A tryptophan is the only aromatic residue in a largely helical patch on nicotine blue oxidoreductase from Mycobacteriales, where it keeps company with leucines, prolines and several arginines. This patch is the site addressed by a 74-residue minibinder. All structures here are computed, and every statement about binding comes from a prediction of the interface, not from a measurement.

Target sequence: MSVSGVLLAAGAGARYGQPKVDAEGGRWLRLAVSALHDGGCGDVVVVLGAAVVDVPQPARAVVAERWADGVSASVRAGLLALPATTEYAVLTTVDTPDIGAAAVRRVLAAARSSDSGLARARYGQRPGHPVVIARRHWPQLLEVLSGDEGAGPFLRARDDVIAVDCGDLGSGIDFDER

Starting binder: MSESDDLLTEAELEEARRALSAKGGGPRTAERLYKLAVKVLYRSFLSDDPEEAERLWALAREIVAERDRILAAQ

Co-folded model of the target and the binder:
Amino acid sequence: MSVSGVLLAAGAGARYGQPKVDAEGGRWLRLAVSALHDGGCGDVVVVLGAAVVDVPQPARAVVAERWADGVSASVRAGLLALPATTEYAVLTTVDTPDIGAAAVRRVLAAARSSDSGLARARYGQRPGHPVVIARRHWPQLLEVLSGDEGAGPFLRARDDVIAVDCGDLGSGIDFDER
Amino acid sequence: MSESDDLLTEAELEEARRALSAKGGGPRTAERLYKLAVKVLYRSFLSDDPEEAERLWALAREIVAERDRILAAQ
Repeated sequence: MSVSGVLLAAGAGARYGQPKVDAEGGRWLRLAVSALHDGGCGDVVVVLGAAVVDVPQPARAVVAERWADGVSASVRAGLLALPATTEYAVLTTVDTPDIGAAAVRRVLAAARSSDSGLARARYGQRPGHPVVIARRHWPQLLEVLSGDEGAGPFLRARDDVIAVDCGDLGSGIDFDER
Repeated sequence: MSESDDLLTEAELEEARRALSAKGGGPRTAERLYKLAVKVLYRSFLSDDPEEAERLWALAREIVAERDRILAAQ
């Protein structure tokens, strides 16, 4: 029952005006780590890039050396940093500080109960984070990762991803501008 | 499984190990290394032996790290 969280935090935050790992004095980073840990991830990896900072316990950091290529490099670095025994990866972003542990728990439970092992949060009509991906899909995801795309194209190409309504738990909107 | 269903061969595994030992190459080497890393990951997933699965996962990480180092040197 090994679940790892991958927190995507490598971006420069250009439209926001600073790297989002530093948003509100690191508060967004702390909230996102807590959401993953309290949501059921026994291992939490923060993927850094543009800014390299100390990460809060119990998380550990990896640096995506190729972060500037786009978010695909960050997803790759995060997944490859996970133990081979991890059964599910929970992907989140530092960009959605209003998404907490309840959303993580709900989407993780849906993935675990599904045949596909694939689930993602939905906020109204918008798909968002968290995203949960069973280990058996990681090689195919890694094969198709490209550019500034994360797991989205992989998930959109499938018809077996469980859409989990999380509209009562948060907005799911990326905070890309101040 | 992947649409290619292109399983890692012993020759390919040896190729990856040699490339990691030799350290070097250009963009064509980096591209080849990534293809090998993905094949290693598929083999890790298919392994019934947890120790083998972990060794193969670690190998794939090393291959991708070398690919990234080569690209950074361009």

The binder faces the target with helix 3 (Y34, V38, L41, Y42, F45) and helix 4 (E54, W57, R61, V64, R67, D68, L71). Each round mutates the parent sequence, meaning the best design so far, and is compared with it.

## Round 1: D68Q/A72Q

The predicted binding outcome for D68Q/A72Q is a large loss. In the parent, D68 on helix 4 rests against target R66, which A72 only grazes. The variant has no reliable placement on the target. Removing a negative charge beside an arginine may be costly, but so may the extra bulk at 72. Neither mutation is kept.

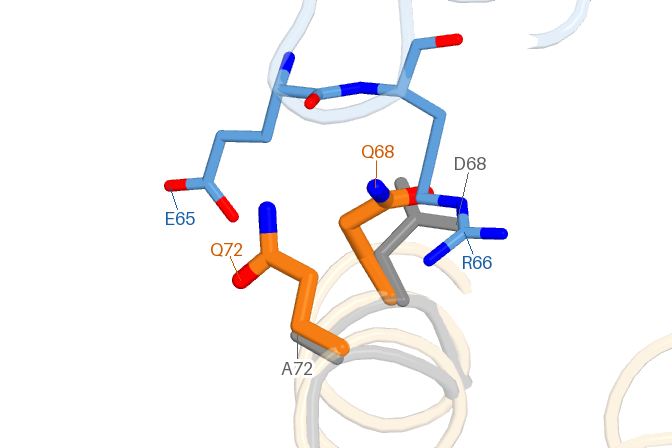
D68Q/A72Q, laid onto the parent's pose near target E65 and R66, with old side chains in gray, new ones in orange and target residues in blue. These views use one predicted model apiece and draw its polar contacts as dashes; the text goes by what most predictions agree on, which may be fewer bonds.

## Round 2: Y34K/E54I

Once Y34K/E54I is in the sequence, modelled affinity is far lower. Y34 on helix 3 normally lies against target R76 and hydrogen bonds to both R76 and the backbone of L142, while E54 on helix 4 touches target A84. No dependable complex emerges. Lysine trades the ring for a positive charge beside an arginine, a plausible cause, although E54I could contribute. The parent stays.

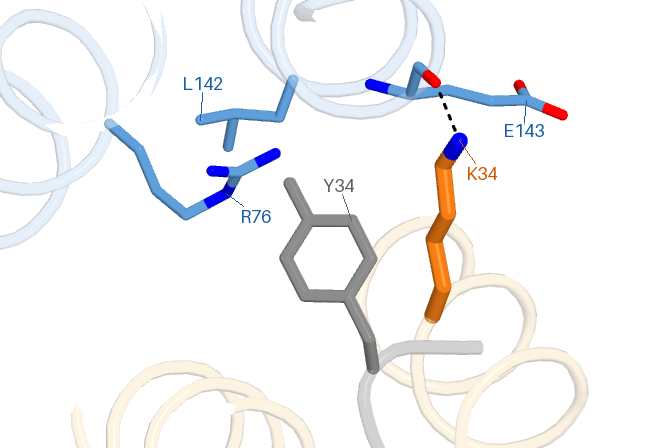
Y34K beside target R76, L142 and E143.

## Round 3: Y42K/R67L

Computed binding strength for the Y42K/R67L variant is far below the parent's. Y42 on helix 3 covers target P139 and hydrogen bonds to E143, and R67 on helix 4 sits near the like charge of target R76. On paper, lysine could pair with E143 and leucine could relieve a repulsion, yet the binder's position becomes uncertain. The two effects cannot be separated, and both mutations are dropped.

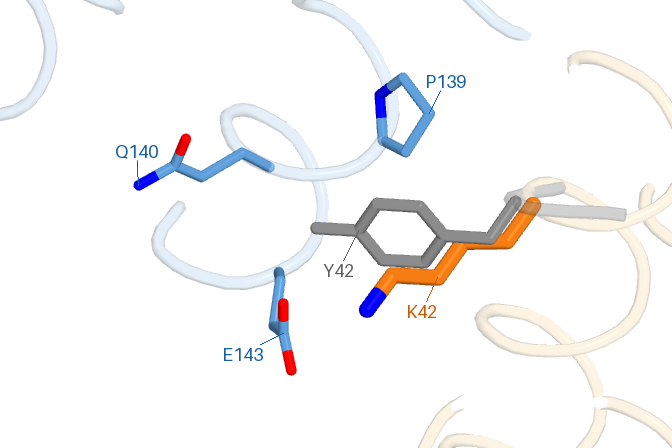
Y42K with target P139, Q140 and E143.

## Round 4: R61A/V64Y

There is reason to expect that R61A/V64Y makes binding much weaker. Both helix 4 residues lean on target L80 in the parent, and R61 also hydrogen bonds to its backbone. The variant finds no convincing fit. Alanine cannot make that bond and tyrosine may crowd a space suited to valine, so either could be responsible. The parent is retained.

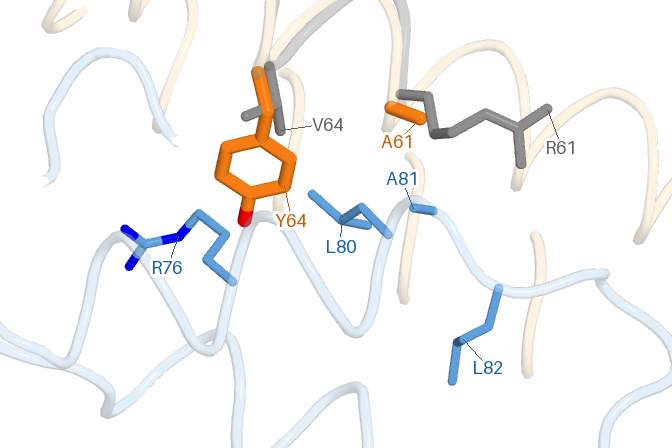
R61A/V64Y with target R76, L80, A81 and L82.

## Round 5: R67Q

For R67Q alone, the predicted outcome is a large loss. The only notable interface feature of R67 is its closeness to target R76, which looks unfavorable, yet a neutral glutamine leaves no trustworthy complex. The contacts do not explain this. R67 stays, and its removal could also account for round 3.

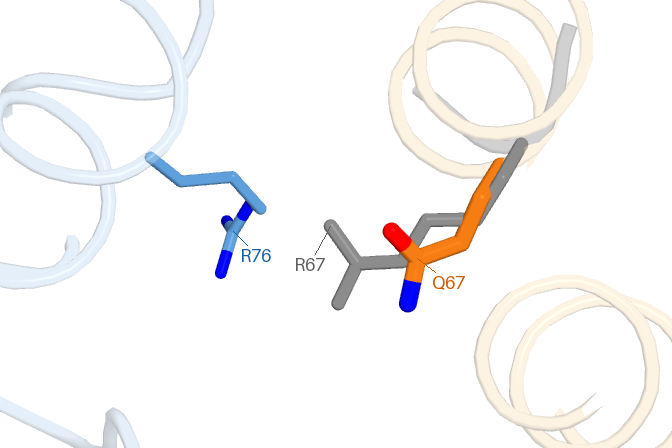
R67Q next to target R76.

## Round 6: Y42Q

With Y42Q in place, affinity is predicted to be far lower. Tyrosine both covers target P139 and bonds to E143, whereas the glutamine variant cannot be placed with confidence. Glutamine can donate a hydrogen bond, but it is smaller and may be unable to serve both partners. The mutation is discarded.

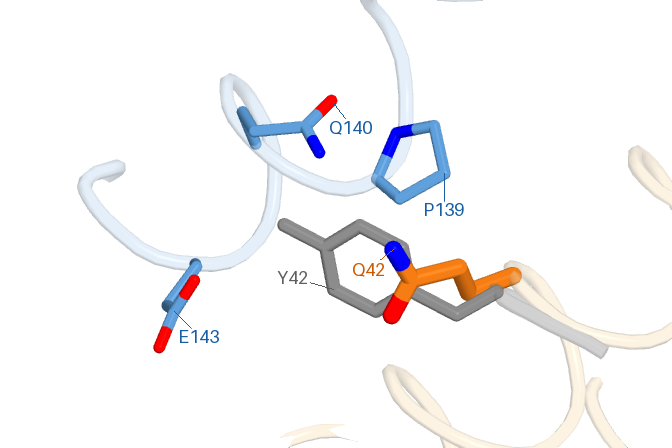
Y42Q with target P139, Q140 and E143.

## Round 7: Y42R

Modelled binding for the Y42R variant is stronger than for the parent. Arginine keeps the contact with target P139 and replaces the hydrogen bond to E143 with a salt bridge. Binder V38 now reaches P139 as well. The likely advantage is a side chain long enough to lie along the proline and still deliver a positive charge to the glutamate. Y42R enters the parent sequence.

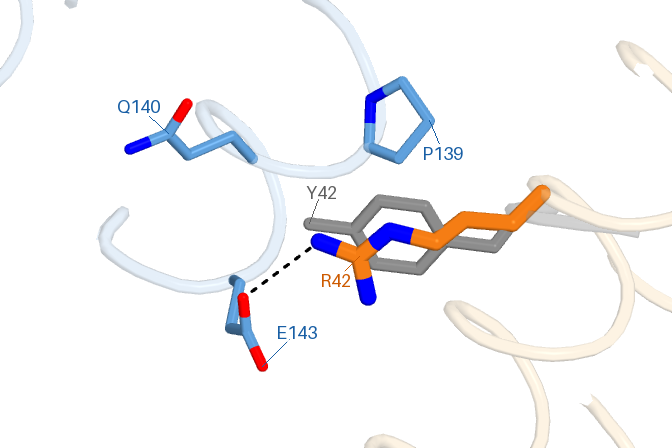
Y42R with target P139, Q140 and E143.

## Round 8: Y34K

Y34K, this time alone, is expected to make binding much weaker. The parent's tyrosine lies against target R76 and L142 and hydrogen bonds to both, while the lysine variant has no credible binding mode. This mutation is therefore damaging without E54I, probably through the lost ring, repulsion from R76, or both. Y34 remains.

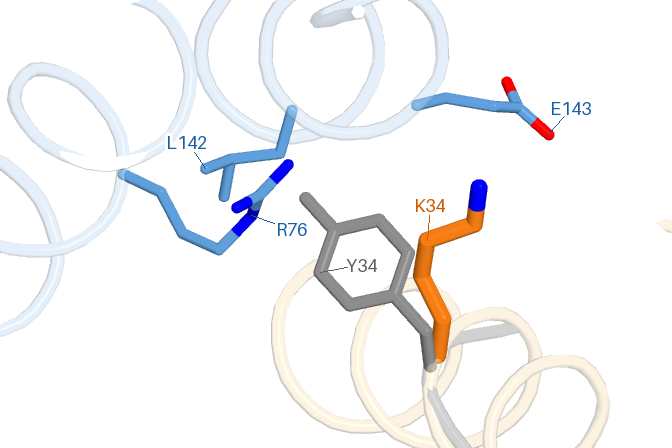
Y34K, laid onto the parent's pose, with target R76, L142 and E143.

## Round 9: R42F

Against the parent, the computed outcome for R42F is a loss. Phenylalanine still covers target P139 and also touches Q140, but the salt bridge to E143 is gone. Elsewhere, binder L41 gains contact with P139 and W57 with L80, while V38 loses P139. The added nonpolar contact apparently cannot make up for the charge pair, so R42 is kept.

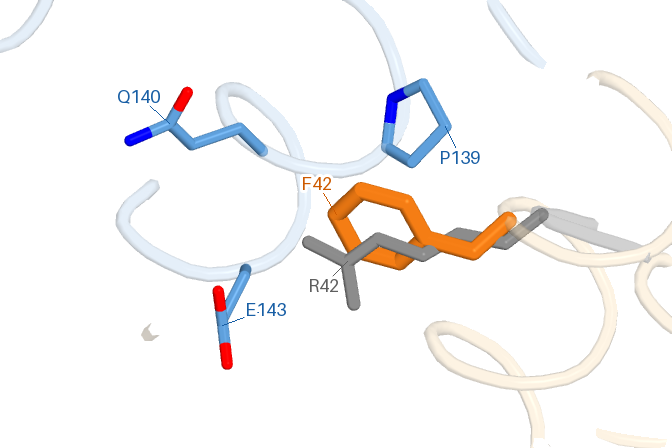
R42F with target P139, Q140 and E143.

## Round 10: Y34D/F45L

Once Y34D/F45L is introduced, predicted affinity falls steeply. Y34 spans target R76 and L142, and F45, further along helix 3, now rests on target R135, W138 and P139. No well-defined complex results, even though aspartate complements the charge of R76. Loss of the ring at 34 would fit the lysine results, but F45L is not tested alone. Neither is adopted.

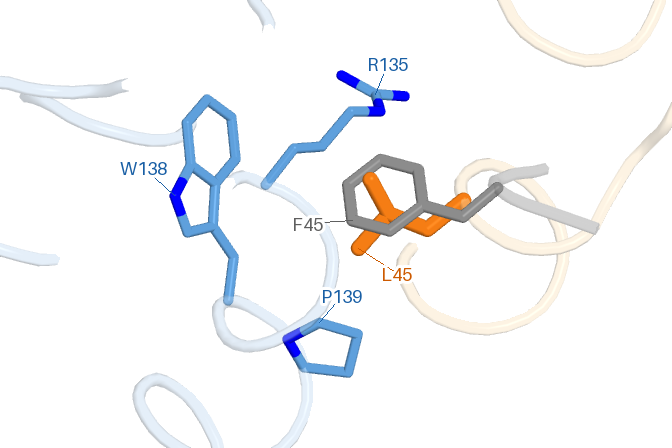
F45L with target R135, W138 and P139.

## Round 11: F45V

Binding strength for the F45V variant is predicted to exceed the parent's. Valine keeps contact with target R135 and P139, exchanges W138 for R136, and hydrogen bonds to R135 through its backbone. On helix 4, E54 gains contact with target A84 and a hydrogen bond to its backbone, and W57 gains one to the backbone of L80. A smaller side chain may let both helices settle closer. F45V is carried forward.

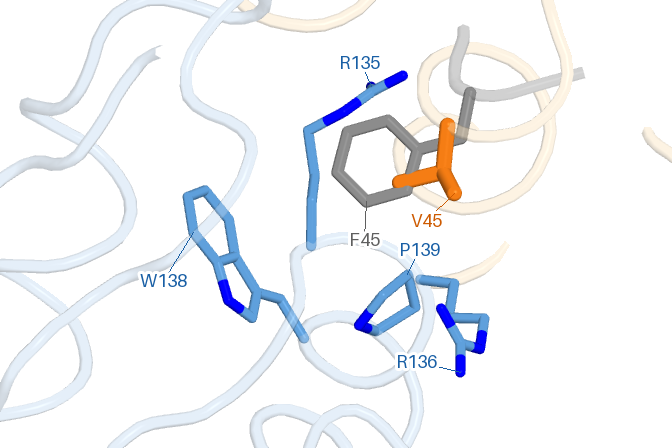
F45V with target R135, R136, W138 and P139.

## Round 12: W57Y/I63L

There is reason to expect that W57Y/I63L makes binding stronger. W57 hydrogen bonds to the backbone of target L80 and L82 and touches A84 and W138. Tyrosine bonds to the backbone of L79 and L82 instead, and nestles among L80, L82, A84, R135 and W138. Position 63, also on helix 4, makes no lasting target contact as either residue.

Binder V38, L41 and V64 gain contacts with target L142, W138 and R76, respectively. L41 leaves L80, and the backbone hydrogen bonds involving V45 and E54 disappear. The contacts suggest that the smaller ring fits better, though a contribution from I63L cannot be excluded. Both mutations join the parent.

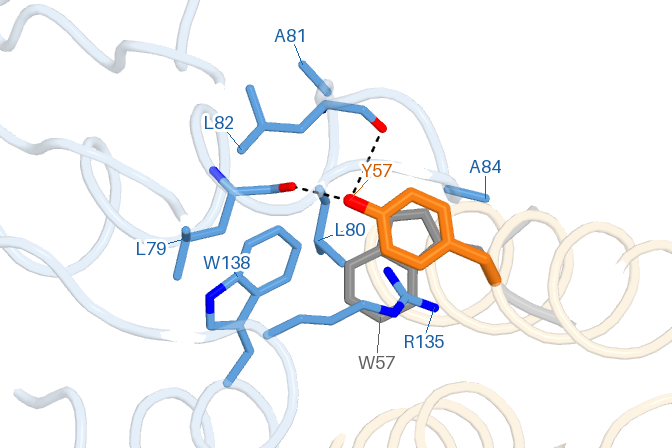
W57Y with target L79, L80, A81, L82, A84, R135 and W138.

## Round 13: V38M

The modelled binding outcome for V38M is a large loss. Valine on helix 3 fits against target P139, L142 and E143, and methionine keeps only the last two. Binder L41 also loses W138, and Y57 loses both its contact and its hydrogen bond with L82. The longer side chain probably pushes the binder out of its close fit. V38 stays.

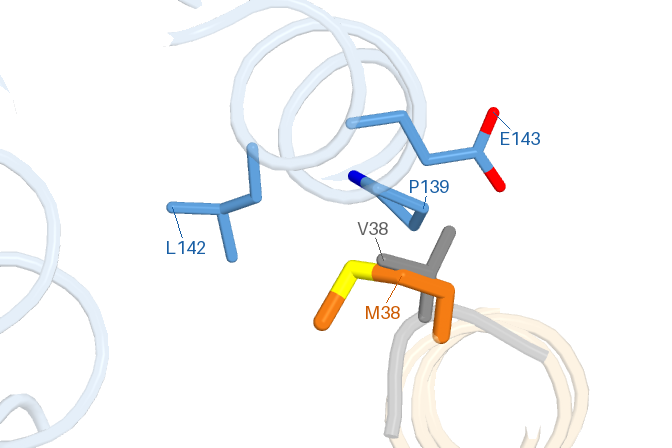
V38M with target P139, L142 and E143.

## Round 14: Y34F/R61Q

With Y34F/R61Q in the sequence, computed affinity is about unchanged. Phenylalanine gives up both of tyrosine's hydrogen bonds but still lies against target R76 and L142. Glutamine preserves the bond from position 61 to the backbone of L80. Contacts from binder V38 to L142, Y57 to W138 and V64 to R76 lapse. Beside the lysine and aspartate results, this suggests that the ring at 34 matters more than its hydroxyl. The parent is not replaced.

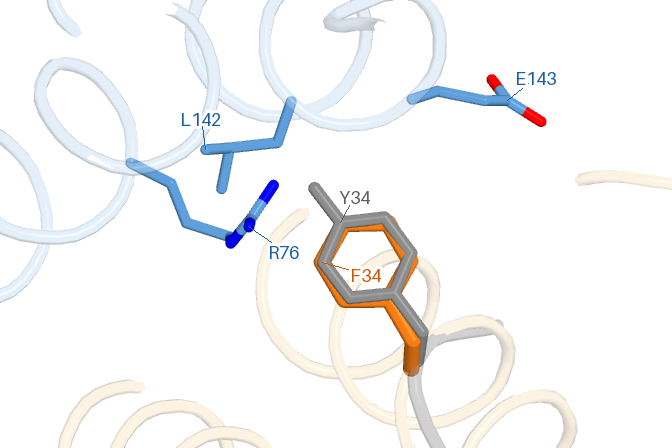
Y34F with target R76, L142 and E143.

## Round 15: A53E/Y57F

Predicted binding strength for the A53E/Y57F variant is roughly level with the parent's. A53 on helix 4 has no regular partner, whereas glutamate forms a salt bridge with target R135. Phenylalanine at 57 keeps most of tyrosine's packing but loses R135 and both hydrogen bonds to the target backbone, and binder E54 slips off A84. The new bridge may offset these losses, or both mutations may matter little. Neither is carried forward.

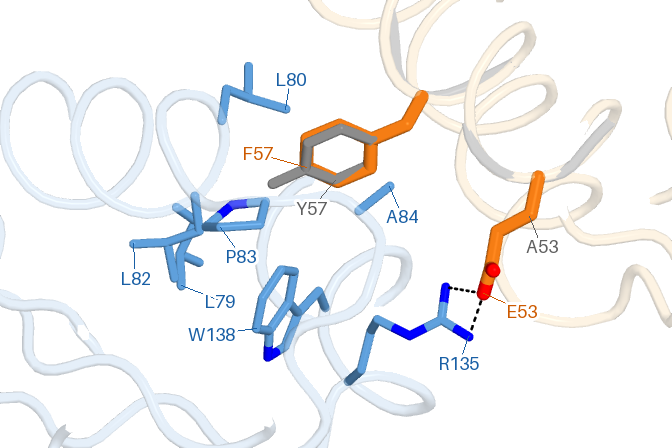
A53E/Y57F with target L79, L80, L82, P83, A84, R135 and W138.

## What the target favors

The best design comes from round 12 and carries Y42R/F45V/W57Y/I63L. It is predicted to bind far more strongly than the starting binder, with a confidently modelled interface.

Final binder: MSESDDLLTEAELEEARRALSAKGGGPRTAERLYKLAVKVLRRSVLSDDPEEAERLYALARELVAERDRILAAQ

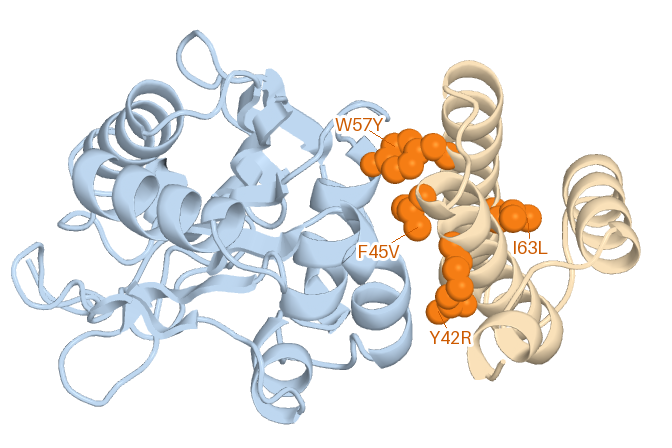
The final complex, with the target in pale blue, the binder in pale orange and side chains that differ from the start as orange spheres.

On binder helix 3, the predictions favor an aromatic ring at 34 against target R76 and L142, and arginine at 42 to cover P139 and pair with E143. They prefer compact valines at 38 and 45, on either side of L41, which rests on target W138 and P139.

On helix 4, they favor tyrosine at 57, between the target's L79–A84 stretch and W138, with phenylalanine tolerated alongside A53E. The better designs also keep a hydrogen bond donor at 61 for the backbone of target L80, valine at 64, and D68 and L71 against target R66, although none of these is tested alone.

The predictions argue against lysine and probably aspartate at 34, methionine at 38, and glutamine or phenylalanine at 42. They also favor leaving R67 in place, despite its apparent charge conflict with target R76.